Q: What is the target, and where is the site?

A: It is an AMP-binding enzyme C-terminal domain-containing protein from Chloroflexota, possibly just one domain of it. The site consists mostly of loops, with a few strand residues. The structures are computed, and every change in binding is a prediction rather than a measurement.

Q: The target sequence is: MIVSGGENIYPKVIEEVLFKHPAVADAAVIGIPDQEWGEAVKAVVQLHKGASATENELIQHCRGQVGGFELPKSVDFTDTLPRNPSGKVLKRELREPYREGQGRRVAGS

The starting antibody Fv is: VH: EVQLQQSGAELVKPGASVKLSCTSSGFPIKDSYIQWVKQRPEEGLEWIGRINSYKGTAKYDPKFQGKATITVDTSSNTAYLQLNSLTSEDTALYYCTRSSQENPSKDIYWGQGTLVTVSA VL: DIQMTQSPASLSASVGETVTITCRASGNINNGLSWFQQKQGKSPQLLVYSASKLADGVPSRFSGSGSGTQYSLKINSLQPEDFGTYYCQHFGSVSWTFGGGTKLEIK

How do they meet?

A: The heavy chain (HC) makes most of the contacts, around target Glu7, Trp37 and Phe69, and the light chain (LC) adds little. Numbering is sequential along each chain. Each round mutates the best design so far, the parent sequence.

Q: The first round changes HC Tyr33 to Trp and HC Glu102 to Leu. Tyr33 rests against target Glu7, while Glu102 forms a salt bridge with target Arg63. What happens?

A: The variant is predicted to bind much worse. Trp33 reaches target Phe69 and Leu102 lies against target Leu71, but two salt bridges vanish: the one to Arg63, and HC Arg50's to Glu7. Nonpolar contact probably cannot replace them. The starting design remains the parent sequence.

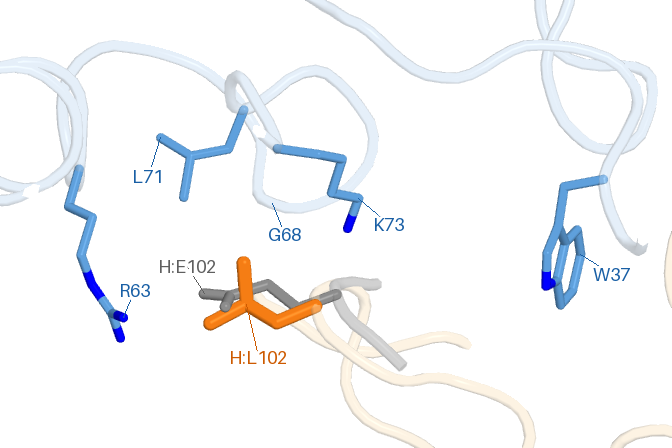
HC Glu102 to Leu near target Arg63 and Leu71, with the old side chain gray, the new one orange and target residues blue. In every panel, a dashed line is a polar contact in that particular model; only those that persist from model to model count as bonds in the text.

Q: What about HC Arg50 to Lys with HC Lys55 to Arg? Both form salt bridges with target Glu7, and Lys55 also touches target Phe69.

A: This is a predicted gain, and both mutations are kept. Lys50 has no stable contact, but Arg55 retains the old interactions and adds a hydrogen bond to the backbone of target Asn8. Arginine's broad, charged tip may serve two partners at once, though neither mutation is tested alone.

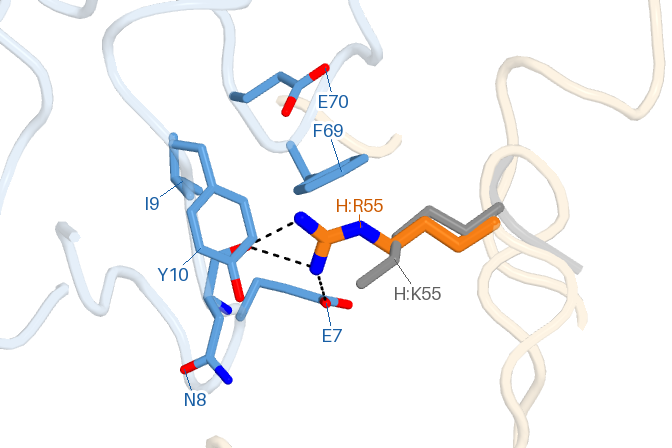
HC Lys55 to Arg near target Glu7, Asn8 and Phe69.

Q: Next come HC Pro104 to Arg and LC Ser93 to Phe. The proline sits against target Trp37, the serine against target Gly5.

A: The pair is predicted to bind better and joins the parent sequence. Arg104 stays against Trp37 and hydrogen-bonds to the backbone of target Glu36. Phe93 spreads across target Gly5, Trp37 and Gly38. Glycines leave backbone exposed, which plausibly suits a flat ring.

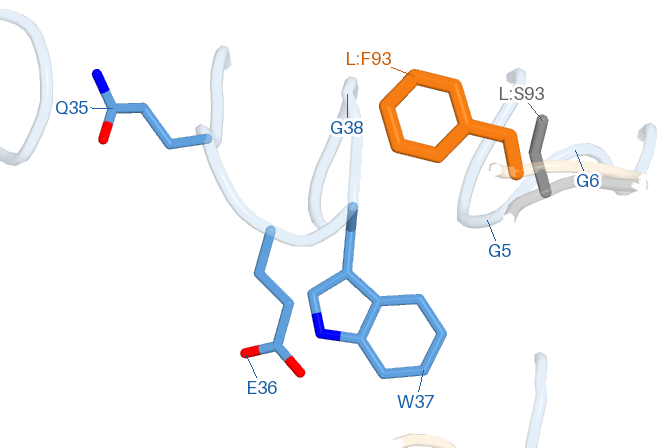
LC Ser93 to Phe near target Gly5, Trp37 and Gly38.

Q: How do HC Gln101 to Phe and LC Phe91 to Tyr fare? Gln101 hydrogen-bonds to the backbone of target Gly68 and Phe69; Phe91 has no lasting contact.

A: They give a predicted loss and are dropped. Phe101 covers the same residues without those bonds, Tyr91 finds no partner, and HC Glu102 slips away from target Gly68 and Leu71. In this setting, the lost bonds seem to go uncompensated.

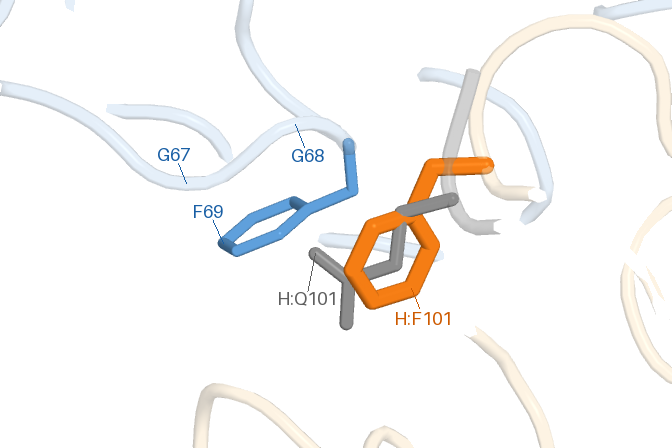
HC Gln101 to Phe near target Gly68 and Phe69.

Q: And HC Asn52 to Gln with HC Arg104 to Lys? Asn52 hydrogen-bonds to target Glu7, while Arg104 engages target Glu36 and Trp37.

A: The predicted loss is large, so the parent sequence stands. Lys104 preserves arginine's contacts, but Gln52 touches Glu7 without bonding to it. One extra carbon may misplace the amide.

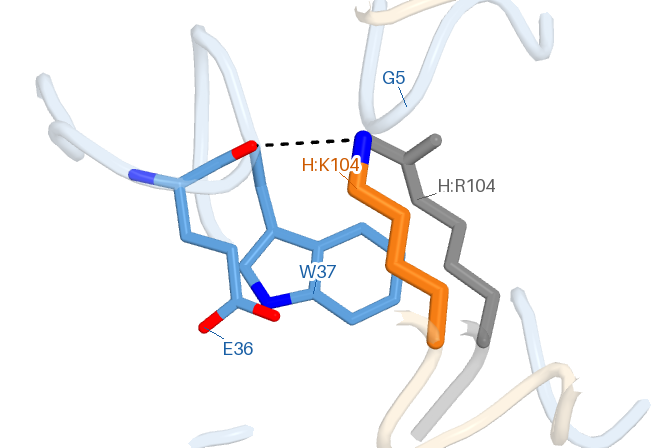
HC Arg104 to Lys near target Glu36 and Trp37.

Q: Take HC Tyr33 to Leu, HC Arg55 to Lys and LC Phe93 to Val. Tyr33 now hydrogen-bonds to target Glu7, Arg55 links target Glu7 and Asn8, and Phe93 covers the target's Gly5 and Trp37 patch.

A: This variant is predicted to bind far worse and is set aside. Leu33 only grazes Glu7, Lys55 loses the Asn8 bond, and Val93 touches just target Gly6. Any of the three could contribute.

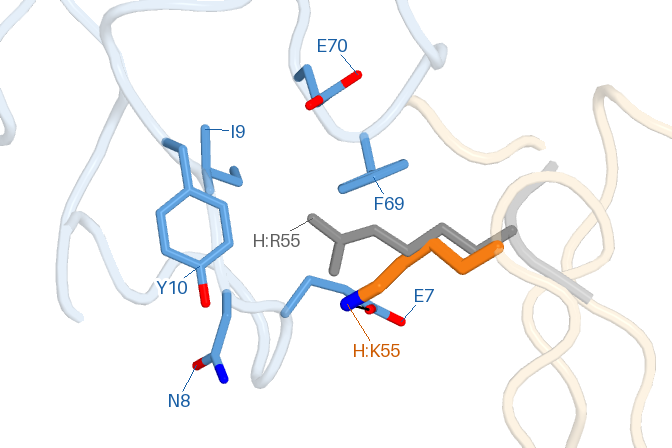
HC Arg55 to Lys near target Glu7 and Asn8.

Q: What of HC Glu102 to Leu with HC Ser105 to Gly? Glu102 pairs with target Arg63, and Ser105 brushes target Glu36.

A: Another large predicted loss leaves the parent sequence unchanged. No reliable binding pose emerges. Both variants with Leu102 fare badly, suggesting that the charge matters, though glycine may also loosen the loop.

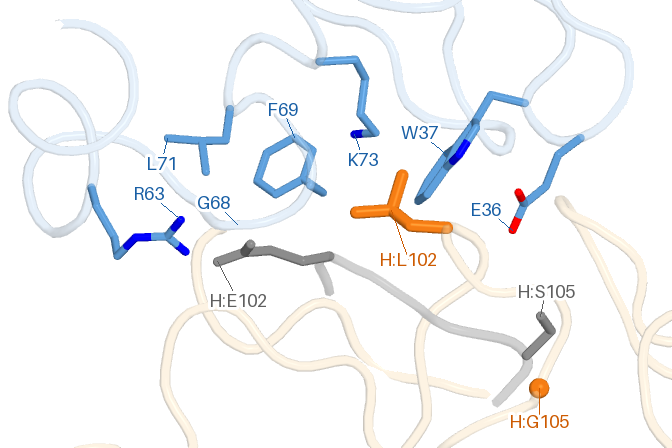
HC Glu102 to Leu and HC Ser105 to Gly, overlaid on the earlier pose near target Arg63 and Glu36.

Q: Now HC Arg55 to Trp and HC Gln101 to Val, which hold target Glu7 and the target's Gly68 and Phe69 backbone, respectively?

A: The pair is predicted to bind much worse and is discarded. Trp55 lies against target Glu70, with no salt bridge, and Val101 keeps its packing but not its hydrogen bonds. Losing these polar anchors is the likely cost.

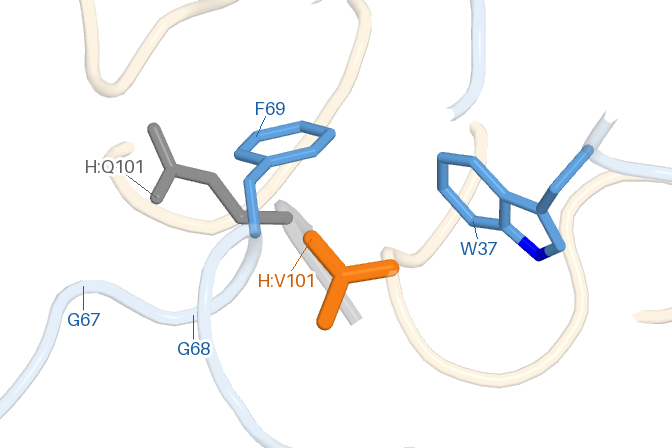
HC Gln101 to Val near target Gly68 and Phe69.

Q: Suppose the mutations are HC Arg55 to Leu and HC Arg104 to Tyr. These arginines bond to target Glu7 and the target Glu36 backbone.

A: The result is a steep predicted loss, and neither is kept. The pose is too uncertain to read contacts from. Removing two positive charges near acidic target residues may be responsible.

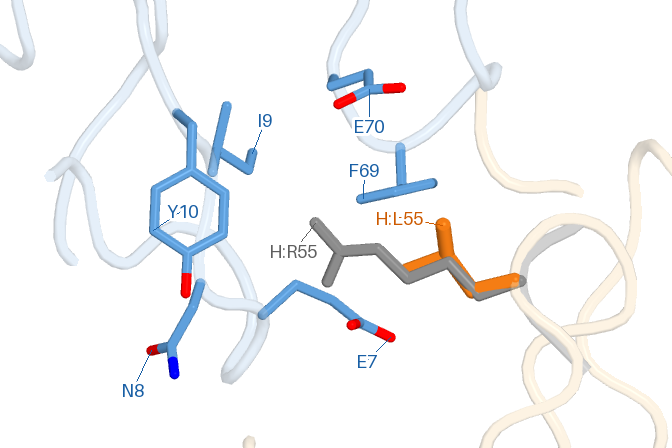
HC Arg55 to Leu, overlaid on the earlier pose near target Glu7 and Phe69.

Q: What about HC Arg55 to Gln, HC Arg104 to Ser and LC Phe93 to Tyr? The first contacts target Glu7, and the other two flank target Trp37.

A: They too are predicted to bind far worse, so the parent sequence holds. Again there is no dependable pose. Neutral polar groups may be poor substitutes for the arginines, and Tyr93's own effect cannot be separated.

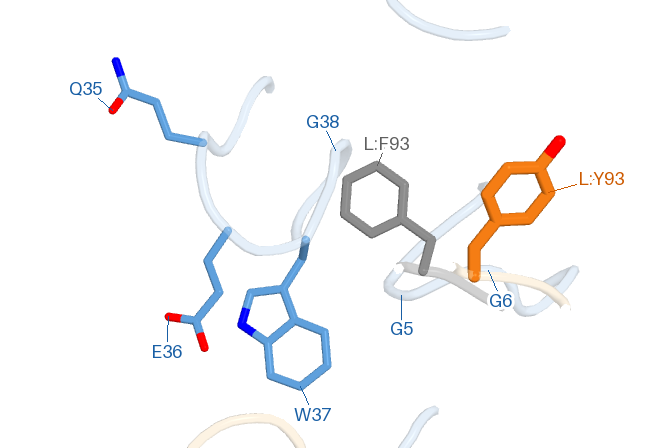
LC Phe93 to Tyr near target Gly5 and Trp37.

Q: Consider HC Arg55 to Lys, HC Gln101 to Leu and LC Phe93 to Ala. The old residues engage target Glu7 and Asn8, Gly68 and Phe69, and Gly5 and Trp37, in that order.

A: A large predicted loss rules out this set. Lys55 keeps the salt bridge but misses Asn8, Leu101 makes no hydrogen bonds, and Ala93 scarcely reaches the target. These losses probably add up.

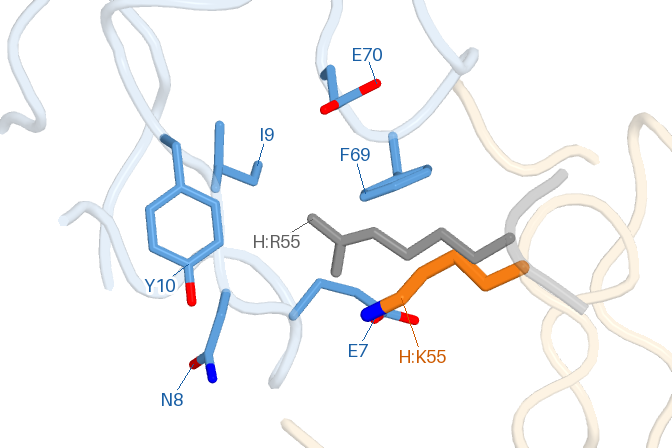
HC Arg55 to Lys near target Glu7, Asn8 and Phe69.

Q: And HC Gln101 to Ala with LC Phe93 to Ser, whose old side chains cover target Gly68 and Phe69, and target Gly5 and Trp37?

A: This variant is predicted to bind much worse and goes no further. No trustworthy pose is found. Shrinking both side chains may remove too much contact surface.

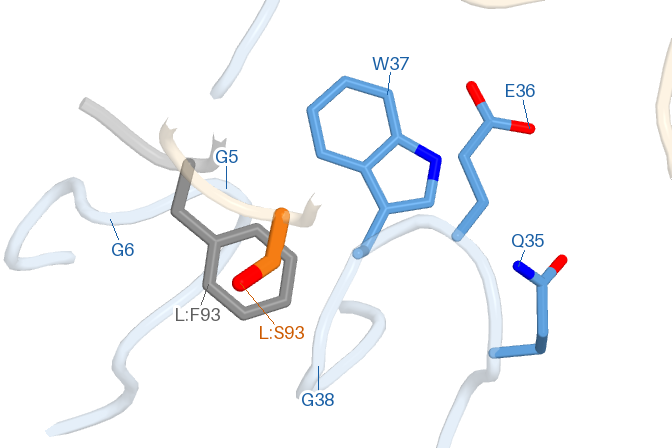
LC Phe93 to Ser near target Gly5, Trp37 and Gly38.

Q: Another round combines HC Ser99 to Gln, HC Gln101 to Phe and LC Phe91 to Tyr. Of the old residues, only Gln101 has steady contacts, with target Gly68 and Phe69.

A: The trio is predicted to bind better and enters the parent sequence. Phe101 lies over Gly68 and Phe69, and its backbone bonds to target Lys73. Tyr91 now hydrogen-bonds to target Glu36 and rests against target Trp37. HC Arg104 gains bonds to target Ser4, and HC Ser105 to Trp37.

Q: How does that square with the fourth round?

A: Gln99 is the only difference, so it turns that predicted loss into a gain. Yet it merely skims target Trp37. It may act indirectly, reshaping its loop so that nearby residues fit.

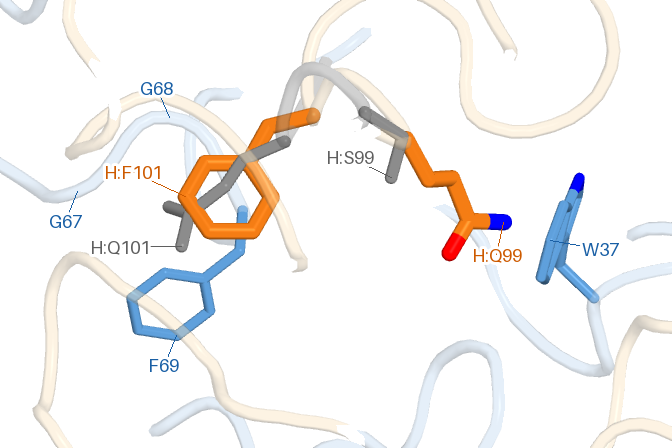
HC Gln101 to Phe and HC Ser99 to Gln near target Trp37, Gly68 and Phe69.

Q: What about HC Phe101 to Gln and HC Arg104 to Pro? Phe101 contacts target Gly68, Phe69 and Lys73; Arg104 contacts target Ser4 and Trp37.

A: Reverting them is a predicted loss, so Phe101 and Arg104 stay. Gln101 regains a bond to Gly68, but the Lys73 bond goes. Pro104 touches Trp37 yet cannot donate hydrogen bonds to Ser4. Either loss could explain the result.

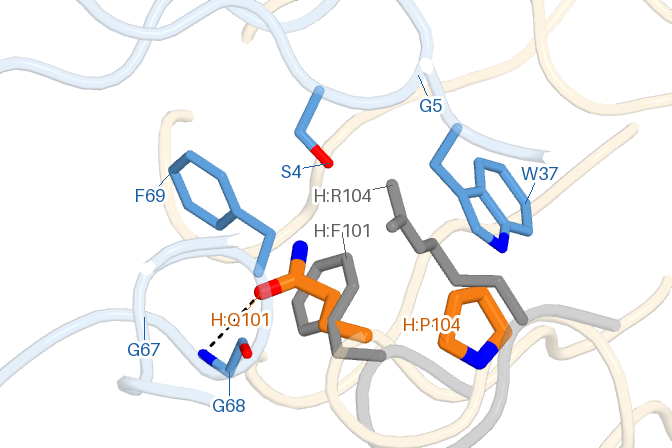
HC Phe101 to Gln and HC Arg104 to Pro near target Ser4, Trp37 and Phe69.

Q: And HC Arg55 to Lys with HC Ser105 to Phe? Arg55 links target Glu7 and Asn8, while Ser105 hydrogen-bonds to target Glu36 and Trp37.

A: The pair is predicted to bind far worse and is not kept. Lys55 again misses Asn8, and Phe105 only leans on Glu36. The pose shifts, and HC Arg104 lets go of target Ser4. The ring may be too bulky here.

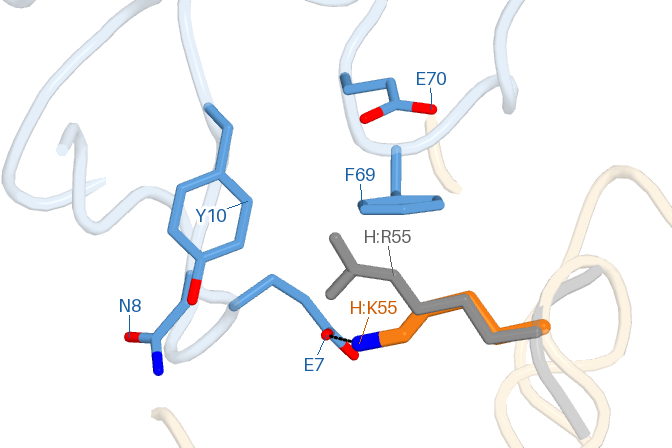
HC Arg55 to Lys near target Glu7, Asn8 and Glu70.

Q: Which design comes out best?

A: The one from round thirteen, with a confidently modelled interface and a large predicted gain over the start. It carries HC Lys50, Arg55, Gln99, Phe101 and Arg104, plus LC Tyr91 and Phe93.

Its sequence is: VH: EVQLQQSGAELVKPGASVKLSCTSSGFPIKDSYIQWVKQRPEEGLEWIGKINSYRGTAKYDPKFQGKATITVDTSSNTAYLQLNSLTSEDTALYYCTRQSFENRSKDIYWGQGTLVTVSA VL: DIQMTQSPASLSASVGETVTITCRASGNINNGLSWFQQKQGKSPQLLVYSASKLADGVPSRFSGSGSGTQYSLKINSLQPEDFGTYYCQHYGFVSWTFGGGTKLEIK

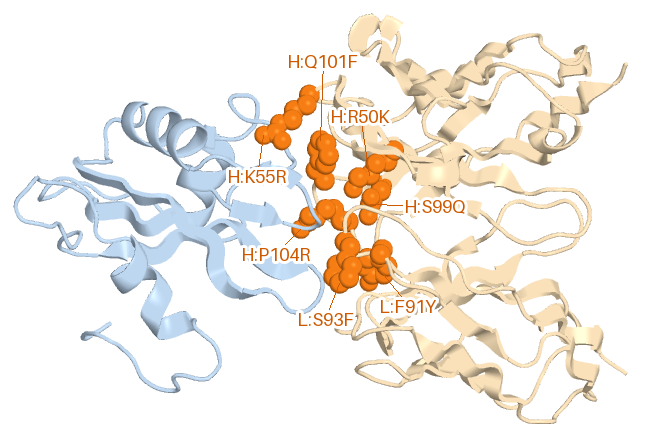
The final complex, with the target pale blue, the binder pale orange and side chains that differ from the start as orange spheres.

Q: What does this target want from a binder?

A: The predictions favor surrounding target Glu7 with a positive charge and well-placed hydrogen-bond donors: HC Arg55, Tyr33 and Asn52. They favor an acid at HC 102 for target Arg63, and aromatic HC Tyr54 and Phe101 against the target loop around Phe69, with Phe101 accompanied by HC Gln99 and LC Tyr91. Around target Ser4, Glu36 and Trp37, they favor hydrogen bonds from HC Arg104, a small HC Ser105 and LC Tyr91. LC Phe93 appears worth keeping, though it is not among the final model's main contacts.

They disfavor removing the charges at HC 55 and 102, replacing HC Arg55 even with lysine, lengthening HC Asn52, enlarging HC Ser105 and shrinking LC Phe93. Since every round changes several residues, these preferences are inferred from combinations.